# Designing a minibinder for a GspE N-terminal domain

The most distinctive residue of this site is a phenylalanine on a target loop, flanked by a short helix and the edge of a β-sheet. The target is the type II secretion system protein GspE N-terminal domain-containing protein from Oleomonas cavernae, and the binder is an 80-residue miniprotein. All structures and binding effects described here come from computation, and none has been measured in a laboratory.

Target sequence: MPGEPVAADRISAYFLRERRAVPVALDDETLTVAVVDPFDATVVDGLRLAARRRVAVEVATASDIEEALARLYAAPGQRPAPSTATPLNSTSPNCVSGPATRR

Starting binder: SPYIYRGGEVIPMPDGGLTIIMELEQGPLIIRAKNPSPSDVRFFIREFRRDLREVRDDPIAARNLRRAIRRVERFLRRLQ

Here is the predicted structure of the unmutated complex.
Amino acid sequence: MPGEPVAADRISAYFLRERRAVPVALDDETLTVAVVDPFDATVVDGLRLAARRRVAVEVATASDIEEALARLYAAPGQRPAPSTATPLNSTSPNCVSGPATRR
Amino acid sequence: SPYIYRGGEVIPMPDGGLTIIMELEQGPLIIRAKNPSPSDVRFFIREFRRDLREVRDDPIAARNLRRAIRRVERFLRRLQ
């Protein structure tokens, strides 16, 4: 798993948590993403649209993905901050109110 | 709907991983398992066997899928 969010400016944390997917690399042609079920078209097609890239998937366990999501893309107020969790700055919005994505 | 394997490649990697390339209408999908456990590989086989039902009326796809299953089964034997 990556140590920092990958493609955070292209793919919302909400989508990643809903679909249980973790971007692990991005280059000019390809987004590489860790997923549990590489055959789930909903996850892969959504990532293609969001990143405008070819998608390669790496297979990972649900436990590894859920742990990485918690560390990298915590819900507001739950992110482990390297500094203090600052209530003054904690009004960061959740990123997406779009329709539910299915697995 | 799930992706169905109708053709592609099953590639054992030099580092011990497995790469599956699925030919899809929208272009190839690359699936990489860097350090697959035997249960990961059994999951791929089970999903591919399920796909045989979906391609039973397409003899070319069915042959390609059966070939892919054999290649994944060979890879599994090397892990065990």
């Amino acid at each position: 798993m990556p140590g920092e969010p990958v493609a955070a400016d292209r793919i919302s944390a909400y989508f990643l948590r809903e679909r249980r997917a973790v971007p692990v690399a991005l280059d000019d042609e390809t987004l590489t993403v860790a997923v549990v079920d590489p055959f789930d078209a909903t996850v892969v097609d959504g990532l293609r649209l969001a990143a405008r890239r070819r998608v390669a998937v790496e297979v990972a366990t649900a436990s590894d993905i859920e742990e990485a999501l918690a560390r990298l893309y915590a819900a507001p107020g739950q992110r482990p901050a390297p500094s203090t969790a600052t209530p003054l700055n904690s009004t960061s919005p959740n990123c997406v109110s779009g329709p539910a994505t299915r697995r | 709907s799930p992706y169905i394997y109708r053709g592609g490649e099953v590639i054992p990697m030099p580092d011990g991983g497995l790469t599956i390339i699925m030919e899809l209408e929208q272009g190839p999908l690359i699936i990489r398992a860097k350090n697959p456990s035997p249960s990961d590989v059994r999951f791929f086989i089970r999903e591919f066997r399920r796909d045989l039902r979906e391609v039973r009326d397409d003899p070319i796809a069915a042959r390609n899928l059966r070939r892919a299953i054999r290649r994944v089964e060979r890879f599994l034997r090397r892990l065990q």

In the starting model, the binder's third strand pairs with the target's sheet at V57 and V59, and its first helix lies against the loop phenylalanine, F39. The binder's N-terminal loop meets the target helix that carries A41, V44, D45 and R48. Each mutant is compared with the parent sequence, meaning the best design up to that point. Substitutions always refer to the binder.

## The third strand and the N-terminal loop

Predicted affinity for the target after I31Y: greatly reduced. Binder I31 sits in the third strand and packs against target P38, F39 and V57. With tyrosine there, the complex cannot be modelled with confidence. A long, rigid ring with a polar tip is probably a poor match for this nonpolar space, and I31 stays.

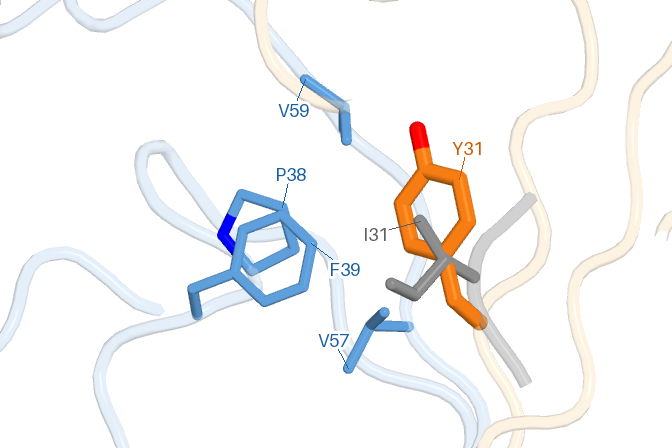
I31Y beside target P38, F39, V57 and V59, with the old side chain in gray, the new one in orange and target residues in blue. These views use one predicted model apiece and draw its polar contacts as dashes; the text follows the consensus of the predictions, so the two can differ.

As a variant of the parent sequence, G27Y+P28S+F43A is predicted to be a weaker binder. At the start of the binder's third strand, Y27 rests on target R48, which glycine only grazed, and S28 makes glancing contact with target R54 and V55. In the first helix, A43 gives up the phenylalanine's packing on target D37 and F39, and binder M22 also leaves F39. That lost packing may outweigh the new contact, but the three effects cannot be separated. None is kept.

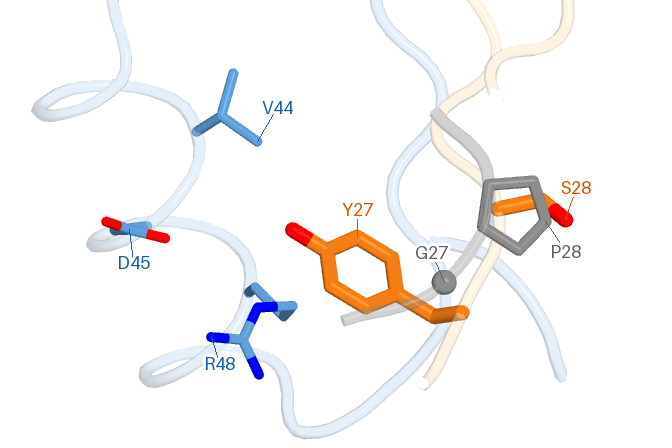
G27Y and P28S near target V44, D45 and R48.

There is reason to expect that I31F makes binding much weaker. As with tyrosine, the isoleucine's contacts with target P38, F39 and V57 give way to a complex with no reliable orientation. Phenylalanine has no hydroxyl, so the likely problem in both mutants is the size and shape of the ring. The parent sequence keeps its compact, β-branched isoleucine.

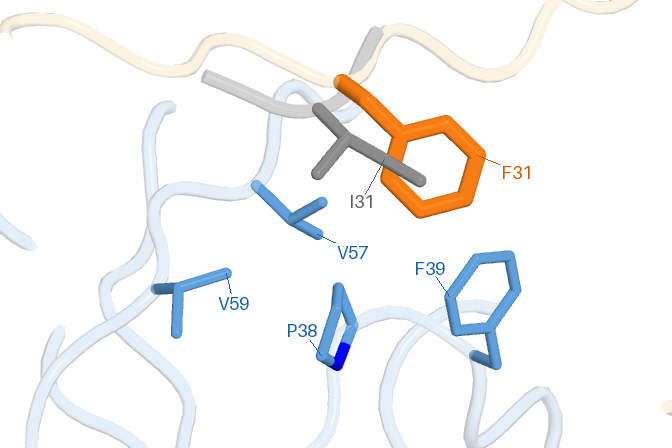
I31F with target P38, F39, V57 and V59.

Modelled affinity falls after Y3I. In the binder's N-terminal loop, Y3 packs on target A41, V44 and D45, hydrogen-bonds to D45, and makes a backbone hydrogen bond with F39. Isoleucine holds no steady contact. Binder L29 picks up target V44, but binder M22 loses F39. A shorter, branched side chain seems unable to cover the target helix as a ring does, and the substitution is dropped.

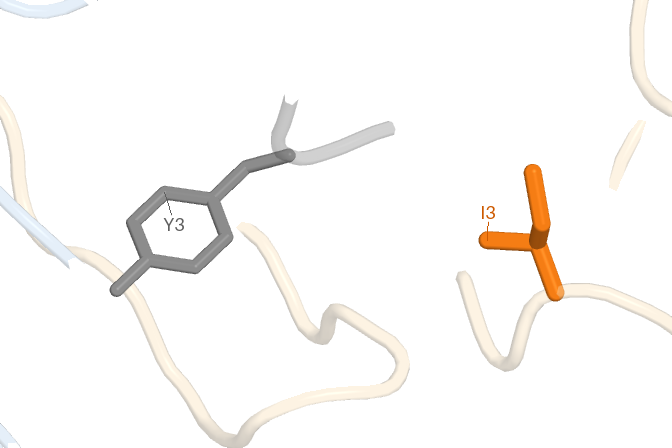
Y3I, with the earlier binder overlaid on the new pose and no target residue near enough to draw.

## The first helix and the sheet edge

The F48R mutant is predicted to bind far more weakly than the parent sequence. Binder F48, in the first helix, packs on target F39, and with arginine in its place no dependable complex emerges. Putting a flexible, charged side chain into this aromatic cluster may disturb both the contact and the binder's own core. F48 remains.

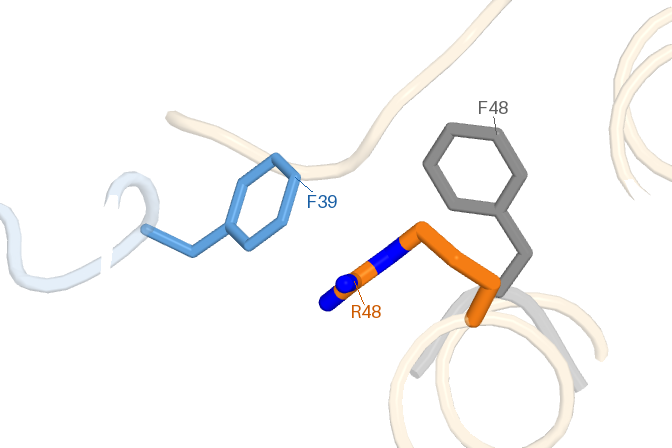
F48R next to target F39.

F44L is expected to weaken binding. Binder F44, one helical turn from F48, spans target F39 and V59, linking the loop to the sheet. Leucine keeps the F39 contact but loses V59, and a new contact between binder L29 and target V44 evidently does not compensate. The ring's reach appears to matter as well as its hydrophobicity, so F44 is retained.

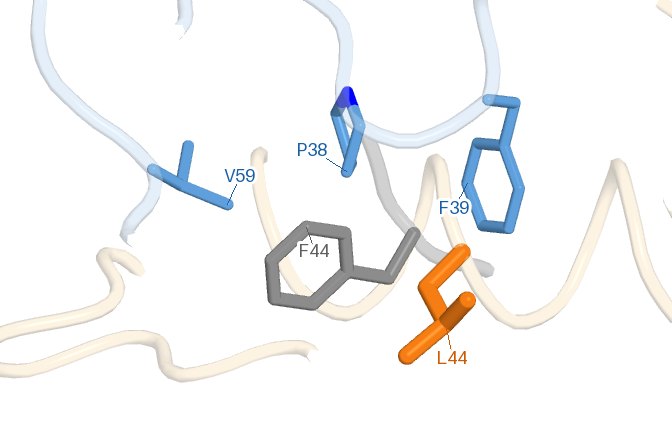
F44L among target P38, F39 and V59.

Predicted affinity after E47F: essentially unchanged. Glutamate and phenylalanine at this position in the binder's first helix both pack on target F39. The nonpolar stem of glutamate may already supply what this spot offers, leaving little for another ring to add. The parent sequence keeps E47.

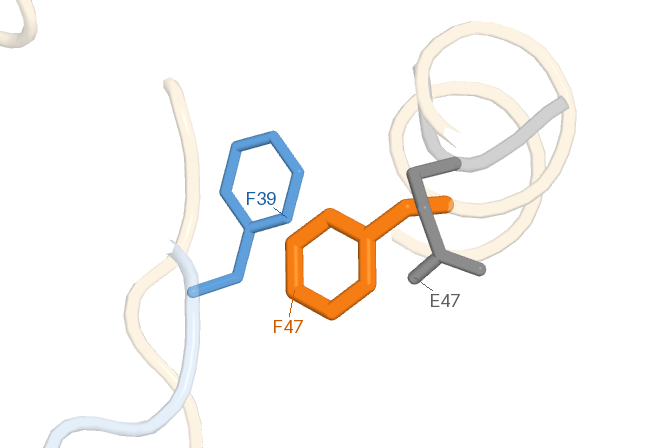
E47F alongside target F39.

As a variant of the parent sequence, R32K is modelled as an about equally effective binder. Binder R32, in the third strand, makes backbone hydrogen bonds with target V57 and V59, while its side chain packs on E58 and forms a salt bridge with it. Lysine preserves the backbone bonds and the positive charge but loses both E58 contacts. This suggests that the strand pairing matters more than the salt bridge. With no gain, R32 stays.

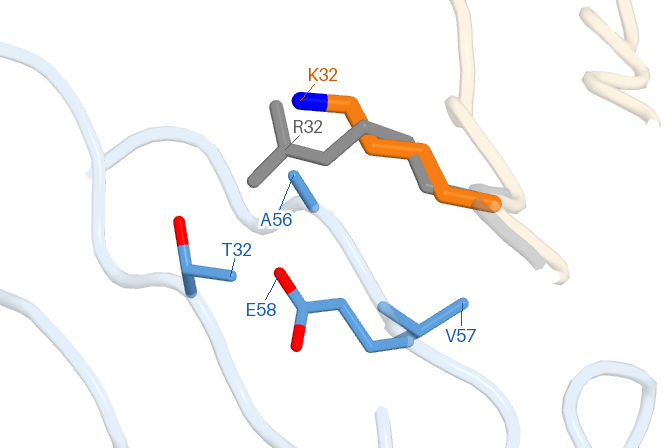
R32K opposite target T32, A56, V57 and E58.

There is reason to expect that F48W makes binding weaker. Where binder F48 packs on target F39, tryptophan only brushes it. The penalty is smaller than with arginine, which fits a preference for a nonpolar ring, but the larger indole apparently cannot sit as phenylalanine does. It is not carried forward.

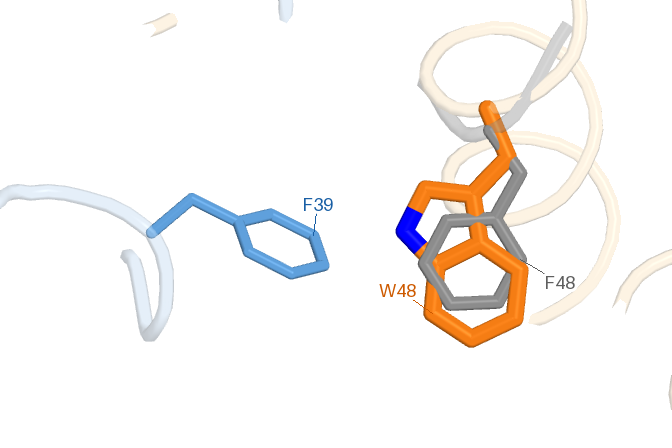
F48W near target F39, with the earlier binder overlaid on the new pose.

## The target helix and the adjoining strand

Computed affinity is reduced after L24N. Binder L24, in the second strand, has only marginal contact with target R48, whereas asparagine forms a hydrogen bond to it. The contacts therefore do not explain the decline. An exposed hydrogen bond may be worth little against competing water, and leucine may help support the binder's fold. L24 stays.

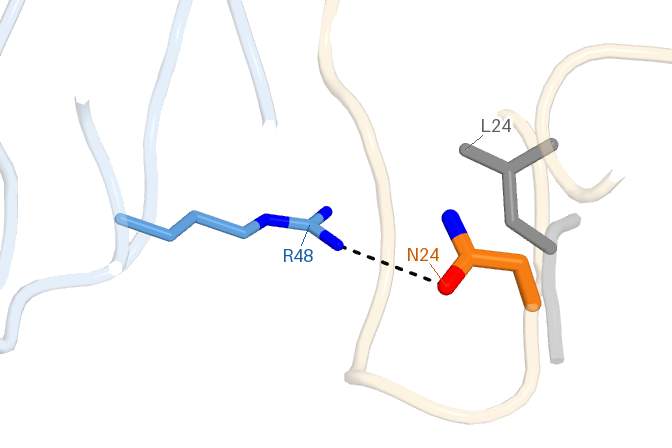
L24N beside target R48.

As a variant of the parent sequence, Y3F is predicted to be a stronger binder. Removing the hydroxyl costs the contacts with target D45, and the backbone bond to F39 also goes, but the ring now packs on F39 as well as A41 and V44. The binder's third strand gains too: P28 meets target R54, L29 meets V44, and T30's position, still isoleucine in this mutant, adds a backbone hydrogen bond with V55. Together with Y3I, this suggests that the ring is the useful part and the hydroxyl is dispensable. Y3F enters the parent sequence.

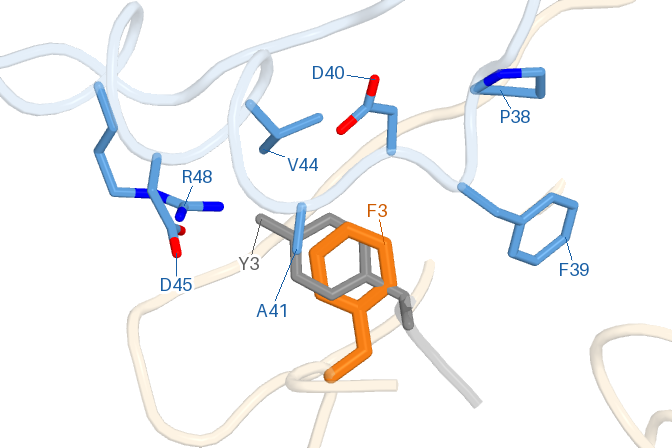
Y3F against target F39, A41, V44 and D45, with P38, D40 and R48 nearby.

Q26R is expected to weaken binding. In the current parent sequence, Q26 lies in the loop before the third strand and only skims target D45 and R48. Arginine forms no salt bridge with D45 and keeps just the faint R48 contact, while binder I30 loses its backbone bond to target V55. Repulsion between the two arginines could be loosening this end of the strand. Q26 is retained.

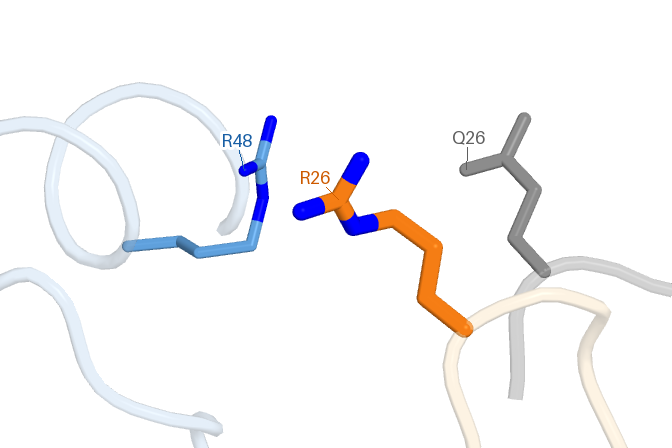
Q26R near target R48, with the earlier binder overlaid on the new pose.

Predicted affinity after I30T: improved. Binder I30, in the third strand, packs on target A56 and pairs by its backbone with V55 and V57. Threonine keeps only the V57 pairing, and binder P28 and L29 lose contacts with target R48, R54 and V57. In exchange, binder F3 makes a backbone bond to target F39, and binder Q26 hydrogen-bonds to D45 and packs on R48. These trades give no clear explanation, though threonine keeps the β-branching that suits a strand and may tolerate solvent better. I30T joins the parent sequence.

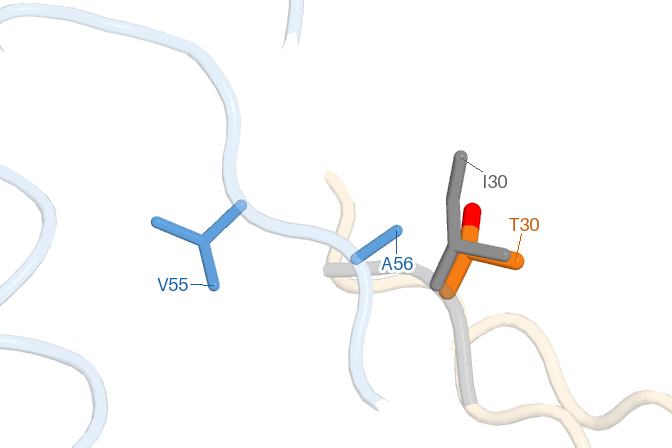
I30T across from target V55 and A56.

## The binder's helices and the rim of the site

The E73R mutant is predicted to bind about as well as the parent sequence. Position 73 lies in the binder's second helix, and neither side chain makes lasting contact with the target. The charge reversal is probably too remote to matter, and E73 stays.

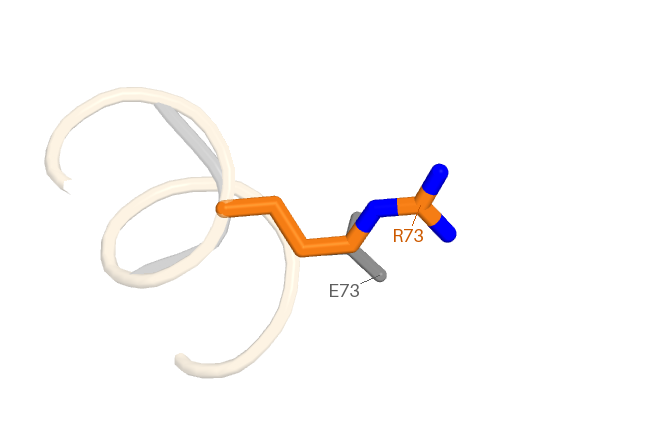
E73R, with the earlier binder overlaid on the new pose and no target residue within drawing range.

There is reason to expect that S1T+F3V+L29E makes binding much weaker. In the parent sequence, binder S1 makes a backbone bond with target A41, F3 covers F39, A41 and V44, and L29 lightly touches P38, V44, V55 and V57. The mutant yields no trustworthy complex. Valine removes the ring, as Y3I did, and glutamate brings a charge to a nonpolar patch. Either could be responsible, and S1T is not tested alone. All three are discarded.

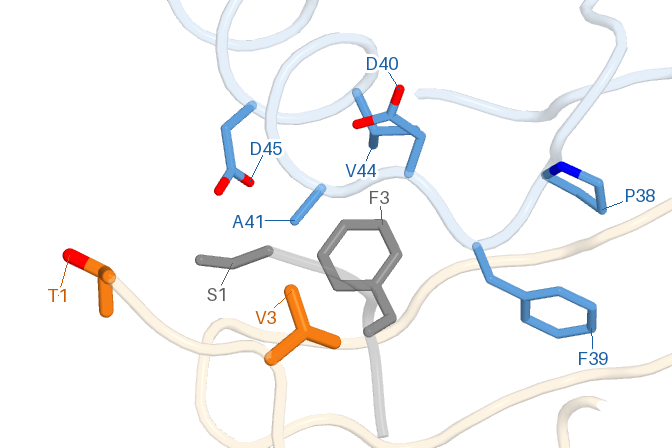
F3V and S1T by target F39, A41, V44 and D45, with the mutant overlaid on the earlier pose.

Modelled affinity rises after I21N+S39A+D40L. Binder positions 21, in the second strand, and 39, in the first helix, have no steady target contact before or after. Binder L40, also in that helix, packs on target V59, where aspartate made no lasting contact. Binder G27 and P28 gain backbone hydrogen bonds to target R48, and P28 packs on R54, while binder Q26 loses its contacts and F3 its backbone bond. Extra nonpolar cover for V59 is a plausible cause, but no mutant isolates it. All three substitutions pass into the parent sequence.

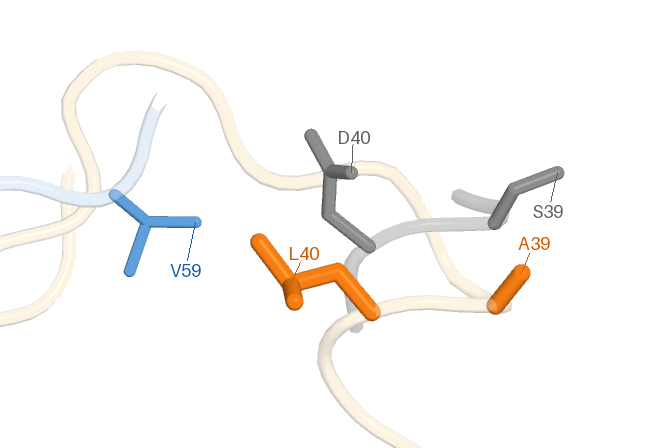
D40L and S39A near target V59.

As a variant of the parent sequence, R32D+E47P+F48W is predicted to be a far weaker binder. The original residues provide backbone pairing with target V57 and V59 and two helix contacts with F39, and the mutant cannot be placed confidently. Aspartate would face the like charge of target E58, proline tends to break helices, and F48W is already unfavorable alone. Their shares of the loss are unknown, and none is kept.

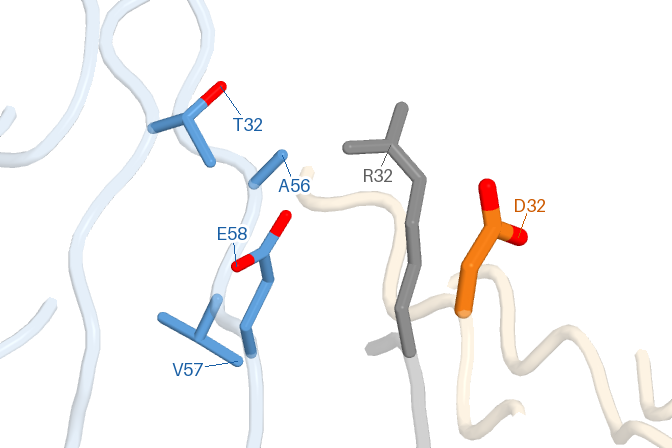
R32D opposite target T32, A56, V57 and E58, with the mutant overlaid on the earlier pose.

E54A is expected to strengthen binding. Neither glutamate nor alanine at this position in the binder's first helix touches the target steadily. Elsewhere, binder F44 gains target P38, while binder F3 loses V44 and F43 loses F39. The contacts leave the gain unexplained, although alanine favors helices and might act indirectly through the fold. The substitution is kept.

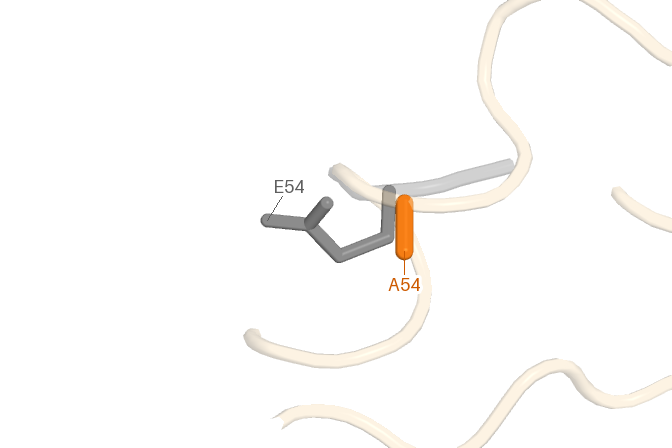
E54A, with no target residue close enough to be drawn.

## What the site asks of a binder

The best design is Y3F+I21N+I30T+S39A+D40L+E54A. It has a confidently modelled interface and is predicted to bind far better than the starting binder.

Final binder: SPFIYRGGEVIPMPDGGLTINMELEQGPLTIRAKNPSPALVRFFIREFRRDLRAVRDDPIAARNLRRAIRRVERFLRRLQ

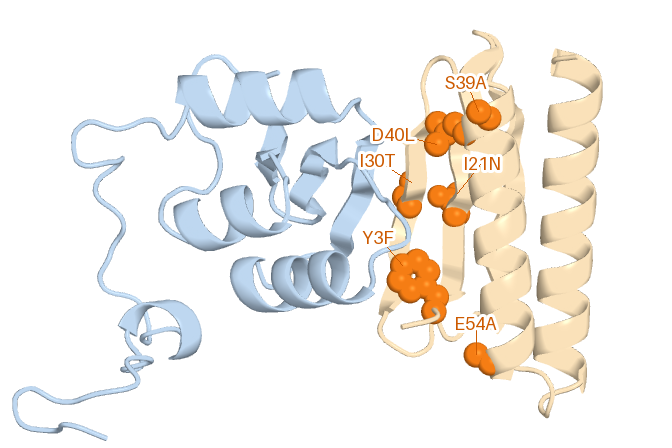
The final complex, with the target in pale blue, the binder in pale orange and side chains that differ from the start as orange spheres.

The predictions favor a closely fitted nonpolar cluster around target F39. They prefer isoleucine at binder position 31 and phenylalanine at 3, 44 and 48, with 44 also reaching target V59. Position 47 accepts either glutamate or phenylalanine. Leucines at binder 29 and 40 cover target valines, and binder F43 rests on target D37, though these three positions are only varied in combinations.

They also favor backbone pairing along the target's sheet edge. In the final model, binder T30 bonds with target V55 and V57 and packs on A56, while binder R32 bonds with V57 and V59. Threonine is preferred to isoleucine at 30, and arginine or lysine serves at 32. Target R48 is met by the backbone of binder G27 and P28.

The changes to avoid, on these predictions, are aromatic rings at binder 31, smaller aliphatic side chains at 3 or 44, arginine or tryptophan at 48, and asparagine at 24 or arginine at 26 beside target R48. Overall, the models reward nonpolar fit and strand pairing more consistently than side-chain hydrogen bonds or salt bridges.